The nanobody in this example covers a patch of a bacterial transcobalamin-like C-terminal domain-containing protein. Strands rich in tyrosine and a helix bearing a phenylalanine form a largely aromatic surface, bordered by a loop of proline, serine and leucine. All structures and binding outcomes in this document are predicted computationally, not measured.

Target sequence: MDLVTVQITGGPSTSVAWTQGMNVQQAMELAYVAINNSQQFTYALQYYGSYGYLVMMINETYDSFFSSSAPYWYWELLVNGQPSSLGIDSEILNPGDEVTFQFSQYSANLHSKSSLQVKFDNQLKRD

Starting nanobody: QVQLQESGGGLVQPGGSLRLSCAASGTFLVYSVLGWYRQAPGKERELVASILLDILRTYAESVEGRFTISRDNVKNTLYLQMNSLKPEDTAMYYCRDYTTGSWGQGTQVTVSS

Structure prediction before any mutation:
């Protein structure tokens, strides 16, 4: 049986049946059903037009894009450890793929007008 | 590897407008911070504007209200609309994808009476 893994860094991890043409959103729906406990796994999506659907909340932890100040936290999508260029509704999965959501941040320096040569990549590492 | 290519620069009179484009050879990551920098002769490269998705935009004080950064995810292109141009806006303009650290080769903007 072909499987994909849906995992939350620091949270639950579950494997679900893979089917041809499956995207990340469908895998999340199956993971929700398989876990069968909204106190352990629940999520909310935000529509961003041409970006598609992105995860705004997992387990009552919300992204902060609509906050008035930095740092900006967000639910980063990784597929096999690599950041995705697609919304969850467009990222197509292969058998054995590992889907990871991690709560990542943009550094405060991203938000400031900077003469300091802001270094964003150091701020995207897991904390 | 993502390559960035700027275009749309040129010679313009004060008060004029230009629209810069930055095309990528691959797809920008959804959560990439993208930006425009500029470097005038004898000066350090400075941040002009940055964007995340279509919701968070920052601008240098010297360009706020005159420049608008935008991103077209379908065309995989970053834009800088520059209005009310001044001689001090004369510089080489570069786009950058902060997530990959990539830079473009630049496009020259010259504002001259």
């Amino acid at each position: 049986m072909d499987l994909v893994t849906v995992q939350i860094t620091g949270g639950p991890s579950t494997s679900v049946a893979w089917t041809q043409g499956m995207n990340v959103q469908q895998a999340m729906e199956l993971a929700y059903v398989a876990i069968n406990n909204s106190q352990q796994f629940t999520y909310a999506l935000q529509y961003y037009g041409s970006y598609g659907y992105l995860v705004m909340m997992i387990n009552e932890t919300y992204d902060s894009f609509f906050s008035s100040s930095a740092p900006y936290w967000y639910w980063e999508l990784l597929v096999n450890g690599q950041p995705s260029s697609l919304g969850i509704d467009s990222e197509i999965l292969n058998p054995g793929d590992e889907v990871t959501f991690q709560f990542s941040q943009y550094s405060a320096n991203l938000h400031s007008k900077s003469s300091l040569q802001v270094k964003f990549d150091n701020q995207l590492k897991r904390d | 590897q993502v390559q960035l290519q700027e275009s749309g620069g040129g010679l313009v009179q004060p008060g004029g407008s230009l629209r810069l484009s930055c095309a990528a050879s691959g797809t920008f990551l959804v959560y990439s911070v993208l930006g425009w920098y500029r470097q005038a002769p004898g000066k350090e490269r400075e941040l002009v504007a940055s964007i995340l998705l279509d919701i968070l935009r920052t601008y240098a004080e010297s360009v706020e209200g005159r420049f608008t950064i935008s991103r077209d995810n379908v065309k995989n292109t970053l834009y800088l609309q520059m209005n009310s141009l001044k001689p001090e806006d004369t510089a080489m303009y570069y786009c950058r994808d902060y997530t990959t650290g990539s830079w473009g080769q630049g496009t020259q903007v010259t504002v001259s009476s």

Residues are numbered sequentially along each chain, not by an antibody scheme. The binder's CDR1 loop reaches from the target's Pro83–Leu86 loop across to Tyr74 and Tyr106, while CDR2 lies against target Tyr48, Tyr51, Phe65 and Tyr72. Each step mutates the current lead, the best binder design so far, and is compared with it.

## Step 1: Leu29Asp + Leu56Phe

Leu29Asp + Leu56Phe is strongly disfavored by the calculation. Binder Leu29 rests on target Pro83 and Ser85, and binder Leu56 on target Tyr72, but the variant cannot be placed reliably. A charge beside proline or an oversized ring could be responsible. The starting design remains the lead.

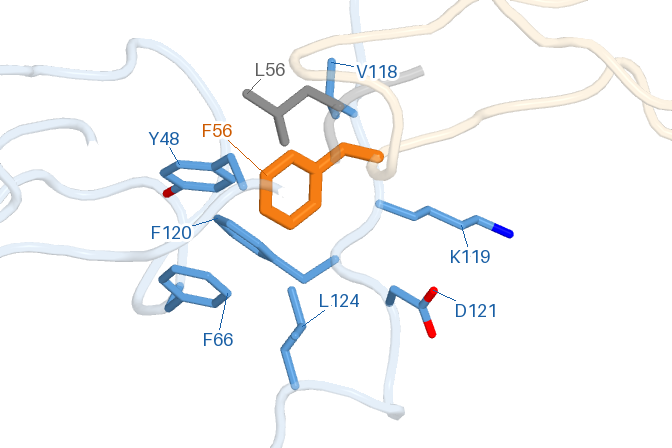
Leu56Phe, with the old side chain gray, the new one orange, and target residues including Tyr48, Phe66 and Phe120 blue. The close-ups each come from a single predicted structure, whose polar contacts are dashed; some don't hold up in repeat predictions, and the text doesn't count them.

## Step 2: Ser50Trp + Thr58Gln

The calculation favors Ser50Trp + Thr58Gln, which becomes the current lead. In CDR2, serine only grazes target Leu110, whereas tryptophan lies against Leu116. Glutamine brushes target Leu110, His111 and Ser112, where threonine has no lasting partner. The binder shifts, bringing its Tyr98 onto target Leu116 too. Added nonpolar contact plausibly helps, though neither mutation is tested alone.

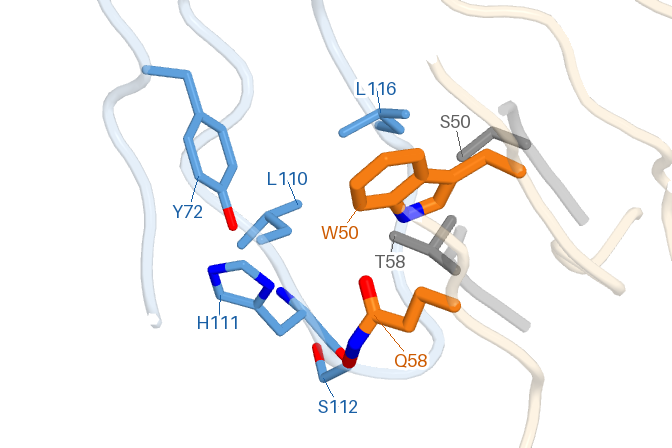
Ser50Trp + Thr58Gln with target Leu110, His111, Ser112 and Leu116.

## Step 3: Phe28Val + Tyr31Trp

Phe28Val + Tyr31Trp leaves the prediction essentially unchanged and is not kept. Binder position 28 only skims target Ser85 either way. Tryptophan preserves tyrosine's contacts with target Leu54, Phe65, Tyr74 and Tyr106 and adds a hydrogen bond to the Trp75 backbone. Gains and losses elsewhere in the shifted complex may even out the balance.

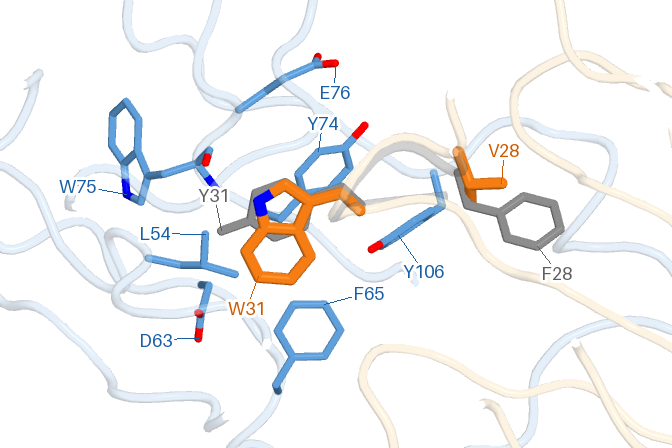
Phe28Val + Tyr31Trp with target Leu54, Phe65, Tyr74 and Trp75.

## Step 4: Tyr31Phe

Tyr31Phe is disfavored and set aside. Without its hydroxyl, the ring still meets target Leu54, Phe65 and Tyr74, and the backbone still bonds to Tyr106. These local contacts do not explain the result, although the binder moves and its Trp50 leaves target Leu116.

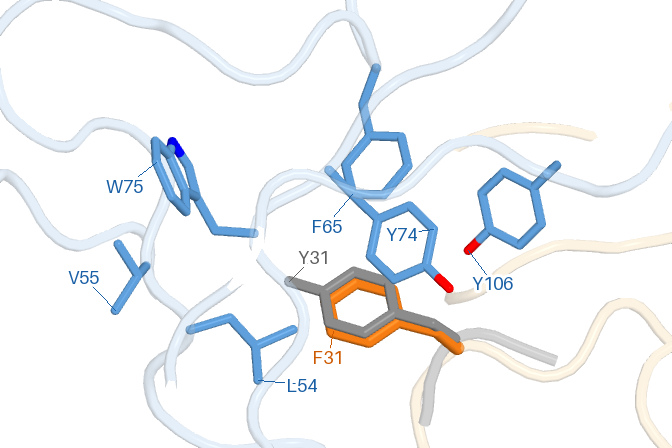
Tyr31Phe with target Leu54, Phe65, Tyr74 and Tyr106.

## Step 5: Phe28Leu + Arg96Tyr

The calculation disfavors Phe28Leu + Arg96Tyr, so the lead stands. Binder position 28 stays marginal, and CDR3 position 96 gives up a faint contact with target Leu116. As the binder shifts, CDR2 gains aromatic contacts, but its Trp50 and Tyr98 both leave Leu116, which may be the greater cost.

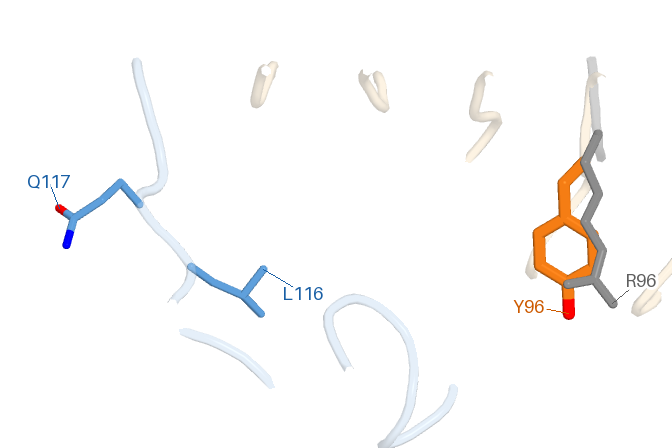
Arg96Tyr with target Leu116 and Gln117.

## Step 6: Thr27Arg + Tyr31Pro

Thr27Arg + Tyr31Pro is disfavored by a wide margin and dropped. Arginine only brushes target Ser85, where threonine sits snugly. Proline retains contact with target Phe65, Tyr74 and Tyr106 but loses Leu54. Binder Trp50, Leu52 and Leu53 also lose contacts, suggesting that the altered CDR1 unsettles CDR2.

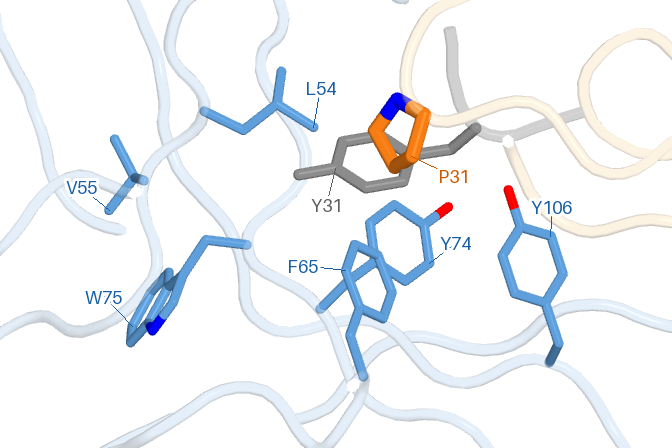
Tyr31Pro with target Leu54, Phe65, Tyr74 and Tyr106.

## Step 7: Leu29Ala + Gln58Ser

Leu29Ala + Gln58Ser is neither favored nor disfavored, and the lead is retained. Alanine reaches target Pro83 and Ser85 only lightly, while binder position 58 remains peripheral. New hydrogen bonds, from binder Thr27 to target Ser85 and between the backbones of binder Val30 and target Ser84, may offset the lost leucine packing.

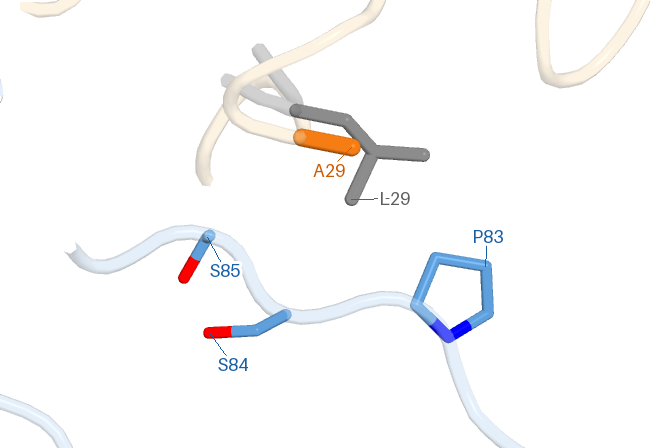
Leu29Ala with target Pro83, Ser84 and Ser85.

## Step 8: Tyr31Arg + Asp54Asn

The calculation strongly disfavors Tyr31Arg + Asp54Asn, and both are discarded. In the lead, the tyrosine sits among target Leu54, Phe65 and Tyr74, and the aspartate against target Tyr51. The variant yields no dependable complex. A positive charge in the tyrosine's hydrophobic site is a likely cause, but asparagine may contribute.

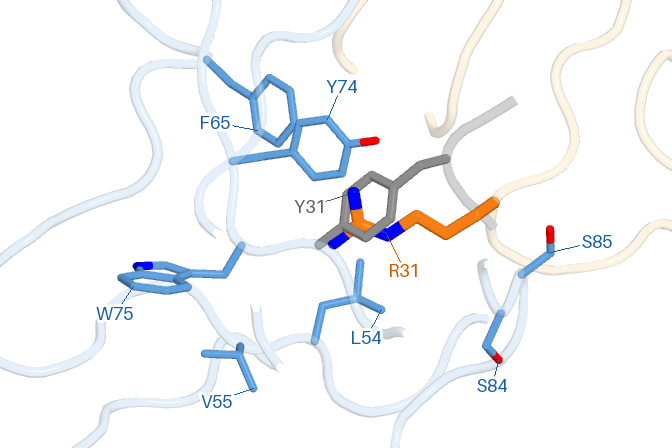
Tyr31Arg with target Leu54, Phe65 and Tyr74.

## Step 9: Val33Thr

Val33Thr is heavily disfavored, leaving the lead as it was. This CDR1 valine nestles against target Tyr106 and Val118, and with threonine the binder's placement becomes uncertain. Because the swap replaces a methyl with a hydroxyl at nearly constant size, the site appears to need a nonpolar group.

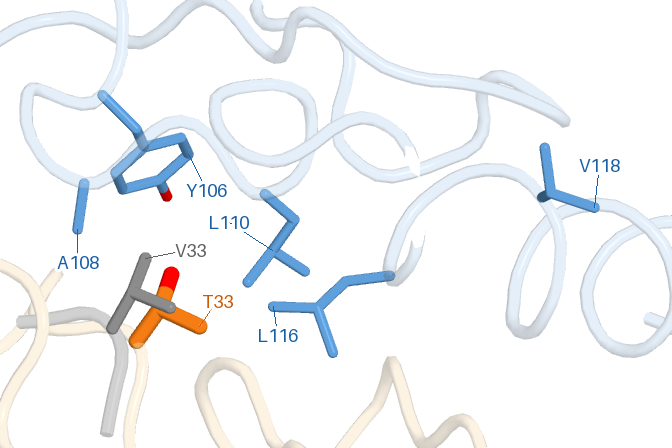
Val33Thr with target Tyr106, Leu110, Leu116 and Val118.

## Step 10: Phe28Asn + Asp54Glu

Phe28Asn + Asp54Glu is strongly disfavored and goes no further. The original phenylalanine hardly reaches target Ser85, and the aspartate lies on target Tyr51. No trustworthy arrangement emerges for the variant. A polar residue at 28 might destabilize CDR1, or the longer glutamate might fit poorly, but the contacts cannot decide.

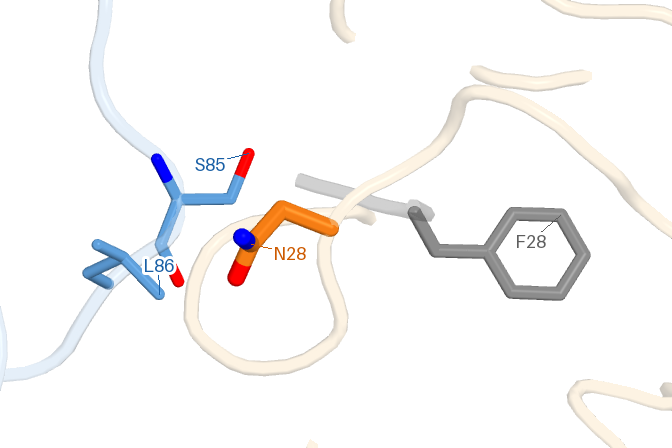
Phe28Asn with target Ser85 and Leu86.

## Step 11: Tyr31Val + Gln58His

Tyr31Val + Gln58His is disfavored by the calculation and not adopted. Valine keeps target Tyr74 and the backbone bond to Tyr106 but falls short of Leu54 and Phe65. Histidine loses glutamine's light contacts, and binder Tyr98 leaves target Leu116. An underfilled site at position 31 is a reasonable, though unisolated, explanation.

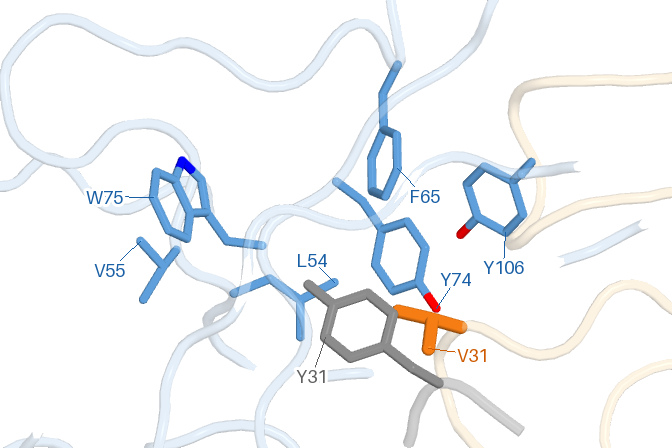
Tyr31Val with target Leu54, Phe65, Tyr74 and Tyr106.

## Step 12: Asp54Pro

Asp54Pro is favored and joins the current lead. Aspartate meets only target Tyr51, whereas proline lies against Tyr48 as well. Its uncharged ring suits aromatic faces and may stiffen CDR2. In the adjusted complex, binder Leu56 reaches target Phe65, binder Thr27 trades packing for a hydrogen bond to target Ser85, and the backbones of binder Val30 and target Ser84 pair.

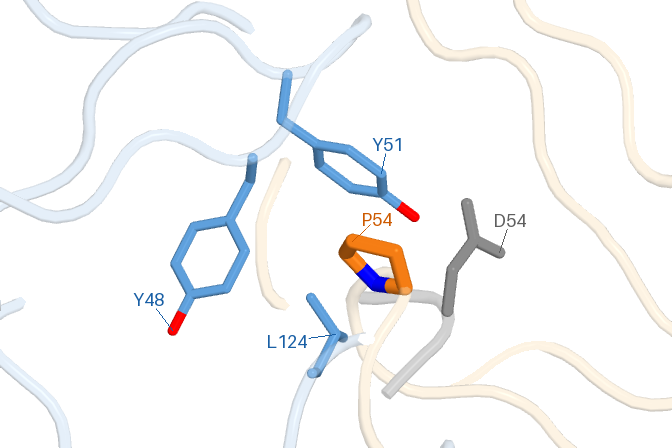
Asp54Pro with target Tyr48, Tyr51 and Leu124.

## Step 13: Thr27Val + Leu29Val

The calculation heavily disfavors Thr27Val + Leu29Val, so the lead holds. Valine cannot form threonine's hydrogen bond to target Ser85, and its branch near the backbone may fit Pro83 and Ser85 less well than leucine does. With no reliable model of the new complex, the two effects remain conjecture.

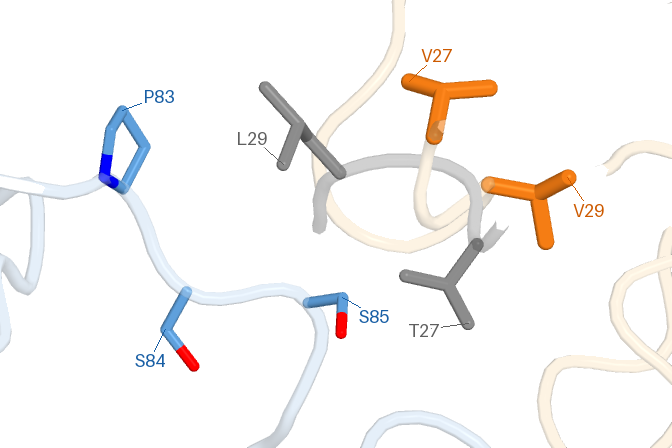
Thr27Val + Leu29Val, overlaid on the earlier design's pose, with target Pro83, Ser84 and Ser85.

## Step 14: Tyr31Gly + Arg57Lys

Tyr31Gly + Arg57Lys is strongly disfavored and left behind. The variant finds no convincing position on the target. Binder Arg57 has no persistent target partner, so suspicion falls mainly on glycine, which removes the ring lying among target Leu54, Phe65 and Tyr74 and may loosen CDR1.

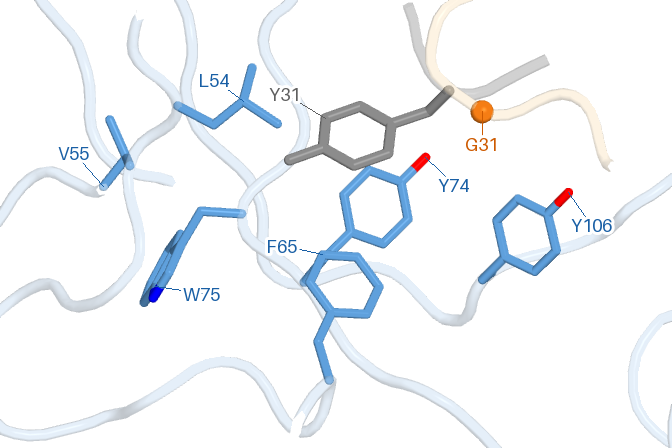
Tyr31Gly with target Leu54, Phe65, Tyr74 and Tyr106.

## Step 15: Thr27Ala + Leu52Phe

The calculation favors Thr27Ala + Leu52Phe, and both enter the current lead. In CDR2, phenylalanine keeps leucine's contacts with target Phe65 and Tyr106 and extends to Tyr72 and Tyr74. Alanine forfeits the hydrogen bond to target Ser85, which is evidently dispensable here. Binder Tyr31 also gains target Glu76, and binder Thr99 bonds to target Tyr106. Fuller aromatic packing is a plausible reason, but the gain belongs to the pair.

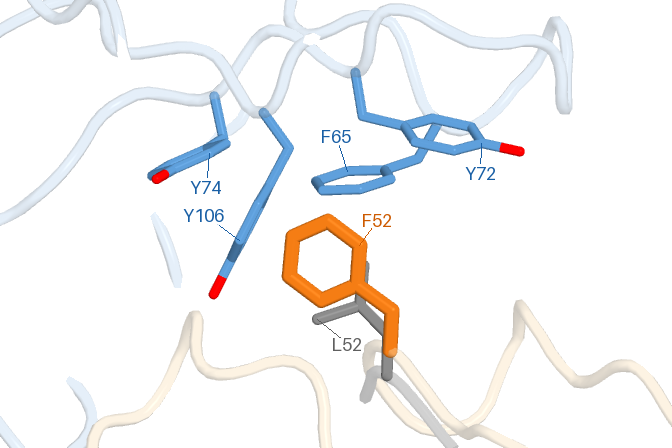
Leu52Phe with target Phe65, Tyr72, Tyr74 and Tyr106.

## Step 16: Leu29Phe

Leu29Phe is disfavored by a large margin and is not kept. The ring still meets target Pro83, but the binder moves. Its Tyr31 gains a bond to the target Trp75 backbone while losing Leu54 and the bond to Tyr106, and its Phe52 leaves target Tyr72. Extra bulk at the edge seems to displace the center.

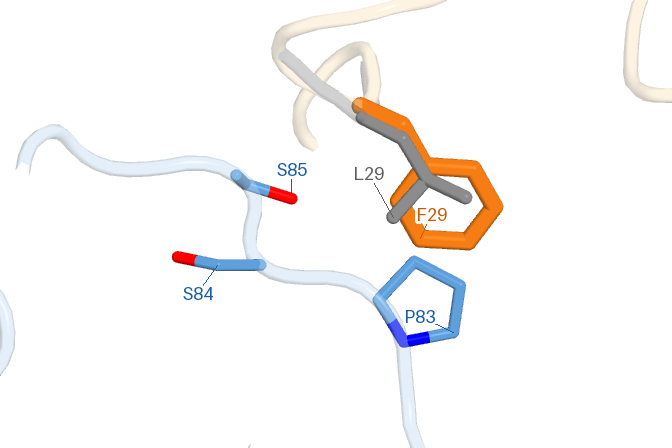
Leu29Phe with target Pro83, Ser84 and Ser85.

## The resulting design

The best design is the lead from step 15, carrying Thr27Ala + Ser50Trp + Leu52Phe + Asp54Pro + Thr58Gln. It is strongly favored over the start, and its interface is predicted with confidence.

Final sequence: QVQLQESGGGLVQPGGSLRLSCAASGAFLVYSVLGWYRQAPGKERELVAWIFLPILRQYAESVEGRFTISRDNVKNTLYLQMNSLKPEDTAMYYCRDYTTGSWGQGTQVTVSS

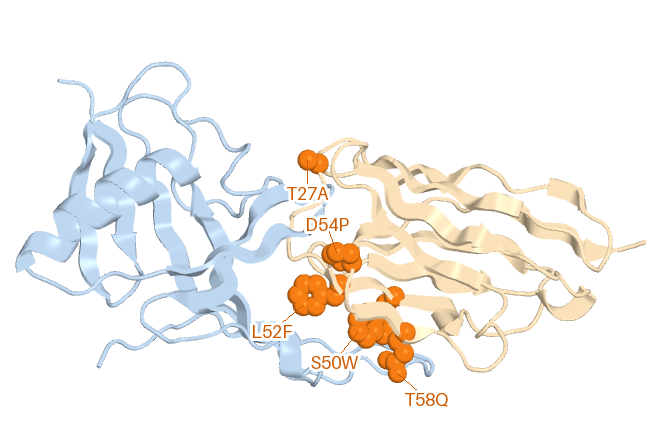
The final complex, with the target pale blue, the binder pale orange and the mutated side chains as orange spheres.

For this target, the predictions favor a binder that meets aromatic surface with rings and nonpolar side chains. In CDR1, position 31 wants a large aromatic residue against target Leu54, Phe65 and Tyr74: tyrosine, or perhaps tryptophan, both of which carry a polar group. Binder Val33 should stay nonpolar, and leucine suits position 29. In CDR2, the favored designs place proline at 54 against target Tyr48 and Tyr51, phenylalanine at 52 in the aromatic cluster, and tryptophan at 50, finally beside target Leu110. The last two arrive with binder Ala27 and Gln58, respectively. Binder Val30, Leu53, Ile55 and Leu56 complete the hydrophobic face, with framework Arg71, Asn73 and Val74 beside target Ser50 and Tyr51.

The calculations argue against phenylalanine at 29 or 31 and threonine at 33. Less directly, paired mutations warn against small or charged residues at 31 and aspartate or valine at 29.